Client: My target is a Bacteroidales protein containing a bacterial bifunctional deaminase-reductase C-terminal domain: MPKIQAVTAMTLDGFLPDAADMSMRWVMNHRKGFAHWRERCDARILPHSILDLLCEKDGKGNTFTYLAEVSDSESLELLRGLSFYNLVDELIVYLLPISSGGGTSIQNILPTLQWRLHEATTFSNGICRLIYRNPRKM

My starting minibinder has 80 residues: GSLAERAERYLSENIGLKDVKALALHHGGITVDIVFKASGKYYIAMLSISPQGNFKLKKLKEIKDEKVVEKVVKIIKAAN

Modelled complex:
């Protein structure tokens, strides 16, 4: 089975950040943000591709990496589908130093499980990048 | 009246597939993913479902490998 990575940004209080936010713009555009993962993946996942992923034969090696990039409500639905079928191998979270108090919630989309922390990195702008691994897909 | 029976009816009446039998179904909020058999062939479909309960077909794919059907049915049932 190929490896599936999901990358998202999140406010401290669990919401999808506003695209106009300065920290969110950094995540979207900076080489250490989402671009790092885009440059390393073999293919991007789209919401309508979930059925293809479910039907994919085991012919692709475990070194093939799909990336689901979450930045809006359409791509958030992609994360919901991947989470529901327990397809996410790695979850990369850019935690922004913002409490928005509202917006589109991420909290009810992730599967109910205890993730294993693989790596935590801090940046000088107050953003923390967390890499969690799915213990059920080791 | 189950969701599976309603999806079978939609696929039969609006899409024109025959002898539709649901094998597994997952309702993910605004979408319904369904694996089913029709006229001796296996399929997976993604349907959108409106607040009023109306379906629209978003994607339909034949699954020709029965081992893949077994895998997908297992995955969908485990998600429920």
């Amino acid at each position: 089975m190929p490896k599936i990575q999901a990358v998202t940004a999140m406010t401290l209080d669990g919401f999808l950040p506003d695209a106009a936010d300065m920290s969110m713009r950094w995540v979207m555009n900076h080489r250490k943000g989402f671009a790092h993962w885009r440059e390393r993946c073999d293919a991007r996942i789209l919401p309508h591709s979930i059925l293809d992923l479910l039907c994919e034969k085991d012919g692709k090696g475990n070194t093939f990496t799909y990336l689901a990039e979450v930045s809006d409500s359409e791509s958030l639905e992609l994360l919901r589908g991947l989470s529901f079928y327990n397809l996410v191998d790695e979850l990369i979270v850019y935690l922004l130093p913002i409490s928005s108090g509202g917006g589109t919630s991420i909290q009810n989309i992730l599967p109910t499980l205890q993730w294993r922390l693989h790596e935590a990195t801090t940046f000088s702008n107050g953003i923390c990048r967390l890499i969690y691994r799915n213990p059920r897909k080791m | 009246g189950s969701l599976a029976e309603r999806a079978e009816r939609y696929l039969s009446e609006n899409i024109g597939l025959k002898d539709v039998k649901a094998l597994a179904l997952h309702h993910g909020g605004i979408t319904v993913d369904i694996v089913f058999k029709a006229s001796g062939k296996y399929y997976i479909a993604m349907l959108s479902i409106s607040p009023q309960g109306n379906f629209k077909l978003k994607k339909l794919k034949e699954i020709k490998d029965e081992k893949v059907v077994e895998k997908v049915v297992k995955i969908i049932k485990a998600a429920n």

Where do they meet?

Consultant: The binder's strands and second helix cover a largely helical target surface, with hydrophobic L51, L54, C55, F84 and Y85 bordered by charged D52 and K57. All structures and effects here are computed predictions of the interface, not measurements. Each mutant is made from, and compared with, the best design so far, the incumbent.

Client: Binder V72, in helix 2, rests against target L54 and C55. What does V72Q do?

Consultant: Predicted affinity decreases sharply, and no reliable pose emerges. A longer, polar side chain probably suits this hydrophobic patch poorly.

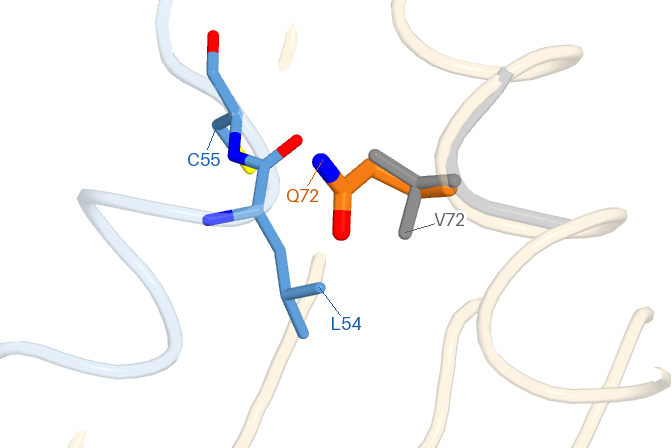
V72Q overlaid on the incumbent's pose, with the old side chain gray, the new one orange, and target L54 and C55 blue. In every panel, a dashed line is a polar contact in that particular model; a bond that most other predictions lack is treated as absent in the text.

Client: And A45G, where strand 3 just grazes target L51?

Consultant: It is expected to hurt, leaving the binder's placement uncertain. That marginal contact explains little; glycine may loosen the strand.

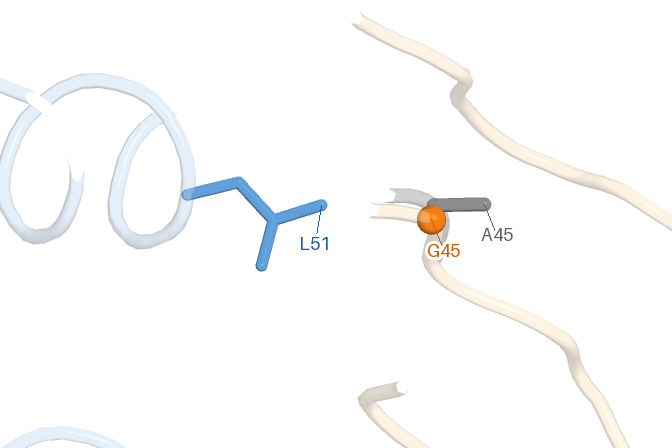
A45G beside target L51.

Client: In helix 2, binder V68 leans on target C55. What about V68L?

Consultant: Predicted affinity decreases. There is no dependable pose, but leucine may be too long for the space.

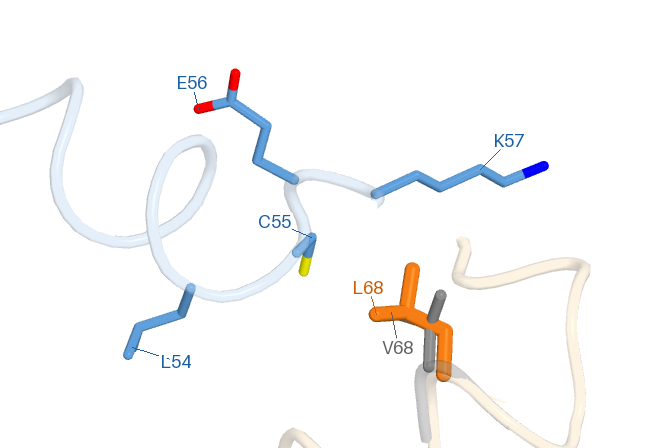
V68L overlaid on the incumbent's pose, near target L54, C55, E56 and K57.

Client: Binder D65 forms a salt bridge to target K57, and binder K71 hydrogen-bonds to the target backbone at L54 and E56. How does D65P/K71I fare?

Consultant: The pair is expected to hurt badly, with no trustworthy pose. Neither new side chain can make those polar bonds, though the blame cannot be divided.

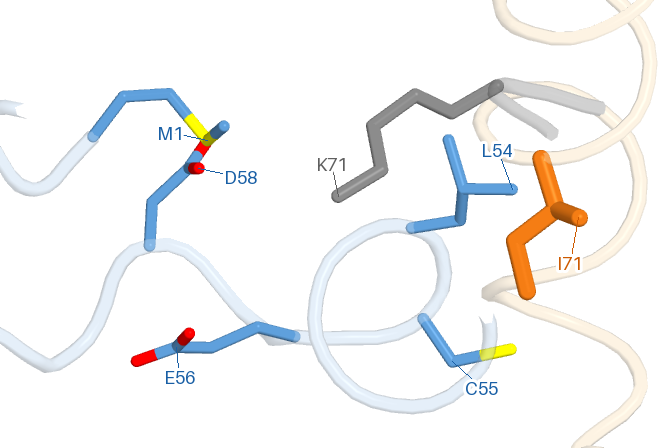
K71I overlaid on the incumbent's pose, near target M1, L54, C55, E56 and D58.

Client: What about G28Y, where strand 1 only brushes target R80?

Consultant: Predicted affinity increases, making this the incumbent. The tyrosine lies against target R80, G81, F84 and Y85, while binder T31 and the I30 backbone gain hydrogen bonds to target E77. Filling that space apparently outweighs losing binder K59's bond to the target H48 backbone and binder D65's packing against target K57.

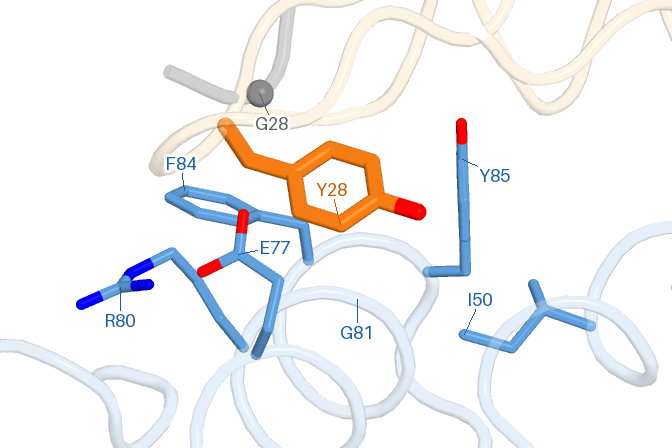
G28Y among target I50, E77, R80, G81, F84 and Y85.

Client: On strand 4, binder K61 pairs with target D52 and touches C55. What does K61P do?

Consultant: It is expected to hurt. Proline meets target L51, but the salt bridge goes and the polar contacts around target E56 and K57 rearrange. Both the lost charge and the constrained backbone may contribute.

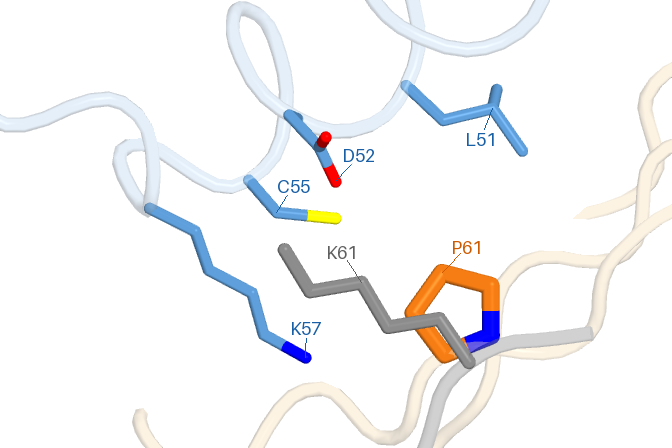
K61P near target L51, D52, C55 and K57.

Client: Binder loop residue I63 also sits against target C55. And I63F?

Consultant: There is a large decrease in predicted affinity, and the binder cannot be placed reliably. The ring is probably too bulky here.

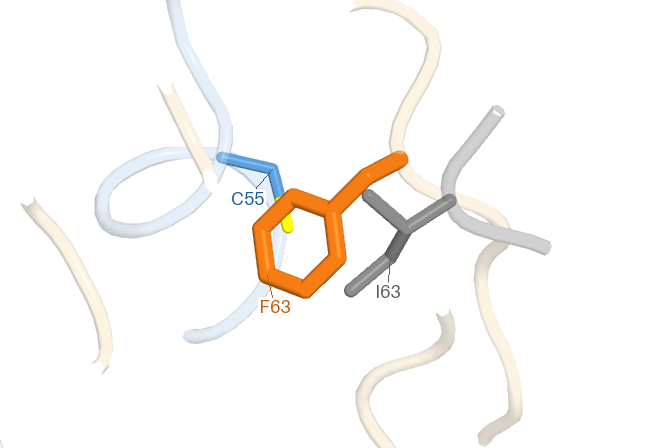
I63F beside target C55.

Client: Binder Y28 covers target R80, G81, F84 and Y85, and binder I75 contacts target L54 and Y85 in the starting design. What about Y28V/I75V?

Consultant: Predicted affinity decreases steeply, with no clear pose. Both side chains shrink, so either could leave a gap.

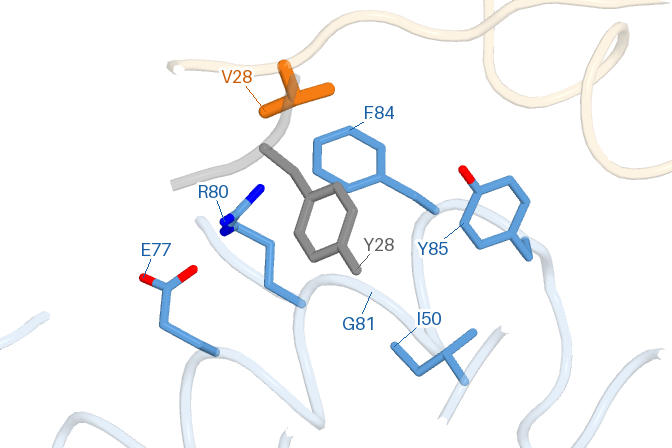
Y28V among target I50, E77, R80, G81, F84 and Y85.

Client: How about A79Y, where helix 2 meets target Y85?

Consultant: This is expected to hurt, even though tyrosine reaches target F84, Y85 and N86. The contacts don't explain it; crowding is one possibility.

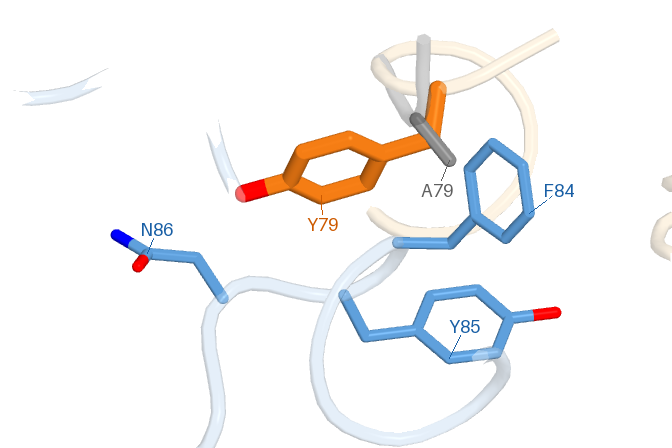
A79Y beside target F84, Y85 and N86.

Client: Binder K59 lies along target H48 and L51 and pairs with D52, while binder K71 bonds to the target's L54 and E56 backbone. What does K59Y/K71N give?

Consultant: An increase in predicted affinity, so both mutations join G28Y in the incumbent. Y59 keeps that packing and hydrogen-bonds to target D52, whereas N71 hardly reaches its partners. Binder D33 and I44 gain contact with target L51 and C55 respectively, and the salt bridge to target K57 disappears. A ring with a hydroxyl plausibly suits this mixed surface, but neither mutation can be credited alone.

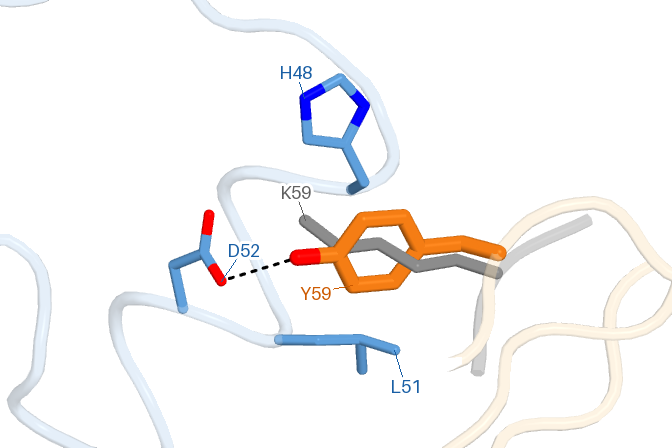
K59Y beside target H48, L51 and D52.

Client: Back to binder V68, against target C55: what about V68G?

Consultant: It is expected to hurt severely. Glycine keeps no lasting target contact. Since leucine also fares poorly, the position seems to favor valine's size.

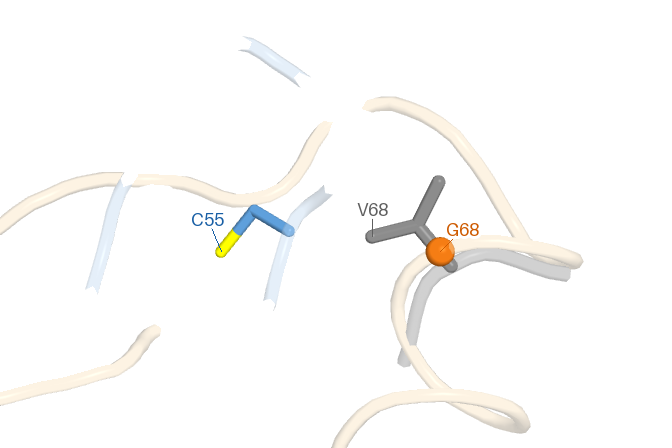
V68G beside target C55.

Client: The binder's terminal N80 has no consistent target partner. Does N80G matter?

Consultant: Predicted affinity is essentially unchanged, and the incumbent stays. Glycine merely skims target F84, suggesting a peripheral position.

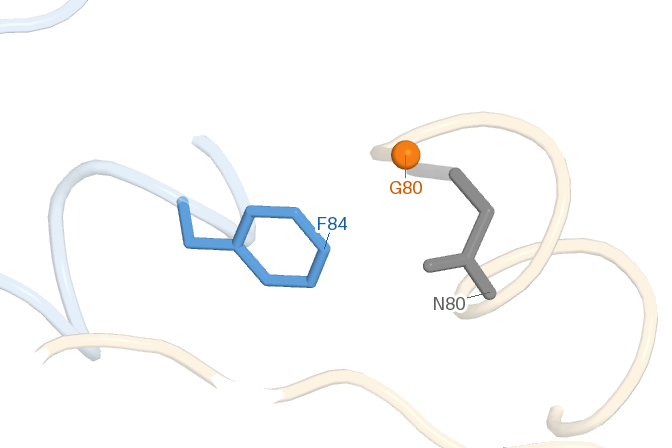
N80G beside target F84.

Client: Binder Y28 now rests on target R80 and G81, and binder Y59 engages target H48, L51 and D52. And Y28L/Y59E?

Consultant: Predicted affinity decreases greatly, and the pose is unresolved. Losing either ring could cost packing, and glutamate may repel target D52.

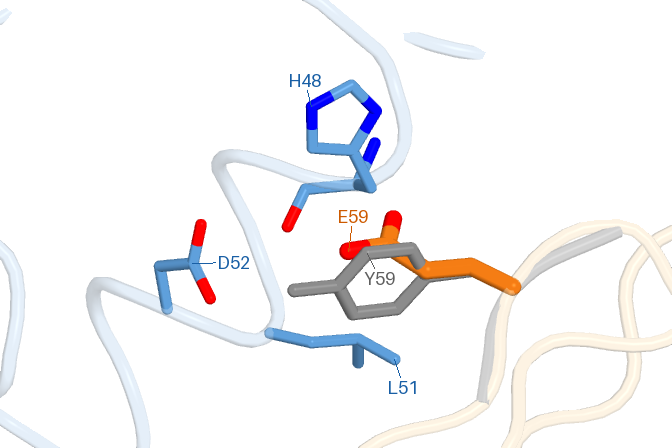
Y59E overlaid on the incumbent's pose, near target H48, L51 and D52.

Client: Binder loop residue G29 lightly touches target E77 and R80. What does G29P do?

Consultant: It is expected to hurt a great deal. Proline presses on target R80, but binder I30 and T31 lose their hydrogen bonds to target E77. The loop probably needs glycine's backbone freedom.

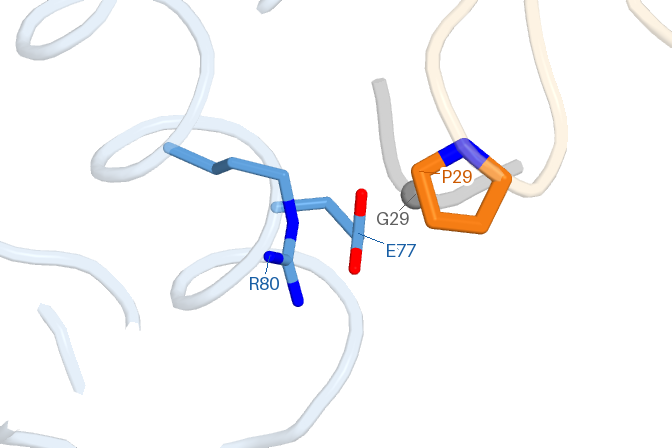
G29P beside target E77 and R80.

Client: What about Y28Q/D33G? Binder Y28 contacts target R80 and G81; binder D33 touches target L51 and hydrogen-bonds to Y85.

Consultant: Predicted affinity decreases sharply. The pose shifts: Q28 meets target F84, G33 scarcely reaches target F84 and Y85, and the binder's backbone bonds to target E77 vanish. Either mutation may remove an anchor.

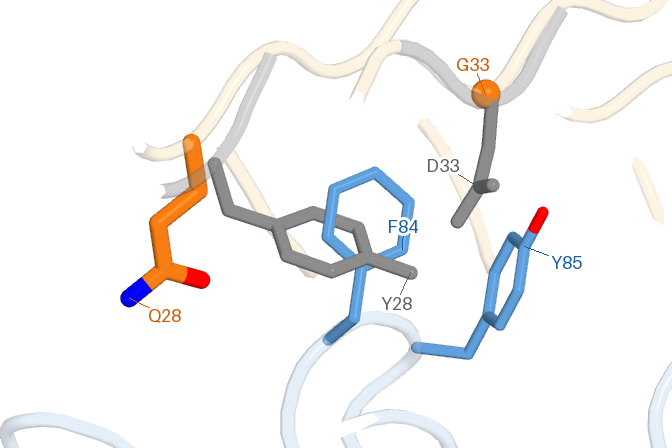
Y28Q/D33G near target F84 and Y85, with the old binder overlaid on the new pose.

Client: On strand 2, binder T31 bonds to target E77 through both backbone and side chain. How does T31V fare?

Consultant: This mutation is expected to hurt badly. Valine holds no stable contact, and binder I30 also lets go of target E77. As valine resembles threonine in shape, the missing hydroxyl is the likely cause.

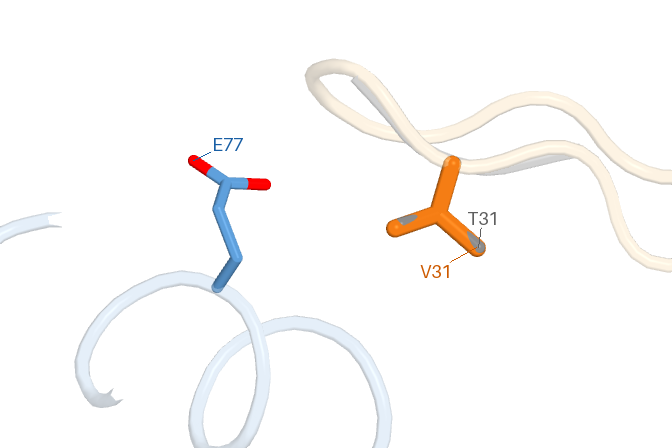
T31V beside target E77.

Client: On strand 1, binder H26 lies against target F84. What about H26S?

Consultant: Predicted affinity increases greatly, and this mutant becomes the incumbent. Serine still touches target F84 and adds a hydrogen bond to Y85. A small hydroxyl-bearing side chain probably fits beside those rings better than histidine.

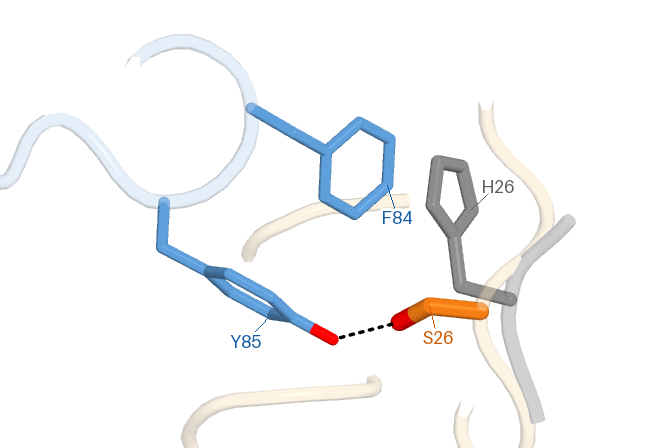
H26S beside target F84 and Y85.

Client: And A45K, at the binder alanine that grazes target L51?

Consultant: It is expected to hurt severely. Lysine still only brushes L51. Binder S26 gains packing against target Y85, but binder I44 and M46 lose target C55 and P47 respectively, suggesting that strand 3 is disturbed.

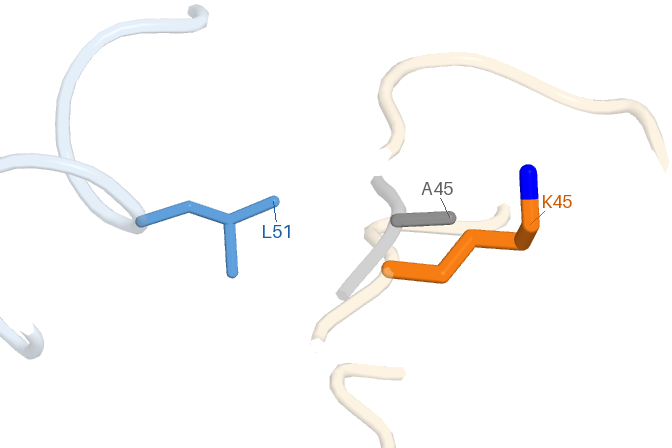
A45K beside target L51.

Client: Which design is best overall?

Consultant: H26S/G28Y/K59Y/K71N, with a confidently modelled interface and predicted affinity far above the start: GSLAERAERYLSENIGLKDVKALALSHYGITVDIVFKASGKYYIAMLSISPQGNFKLKYLKEIKDEKVVENVVKIIKAAN

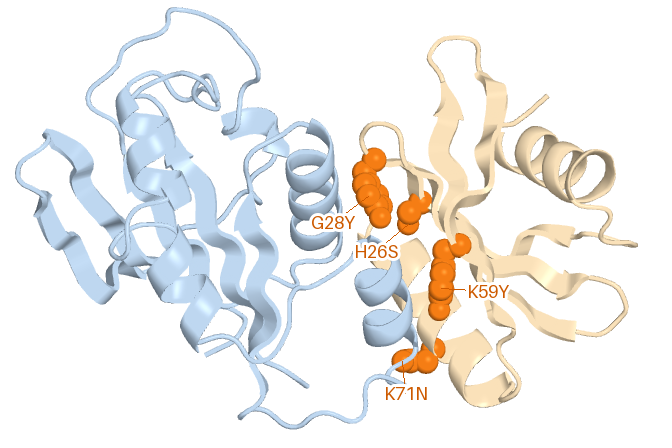
The final complex, with the target pale blue, the binder pale orange, and the side chains of H26S/G28Y/K59Y/K71N as orange spheres.

Client: So what does this target want from a binder?

Consultant: Around target F84 and Y85, the predictions favor tyrosine at binder position 28, a small hydroxyl at 26 and compact A79, with D33 also bonding to target Y85. Target E77 calls for the binder's T31 hydroxyl and a flexible G29.

Over target L51, L54 and C55, they favor closely fitted hydrophobic side chains: binder I63, V68 and V72, alongside I44 and M46. Target D52 takes binder K61's charge and Y59's hydroxyl, although that tyrosine's predicted benefit is seen only together with K71N.

In the binder, they disfavor extra bulk at 63, 68 and 79, glycine at 68, glutamine at 72, proline at 29 or 61, and glycine or lysine in place of A45.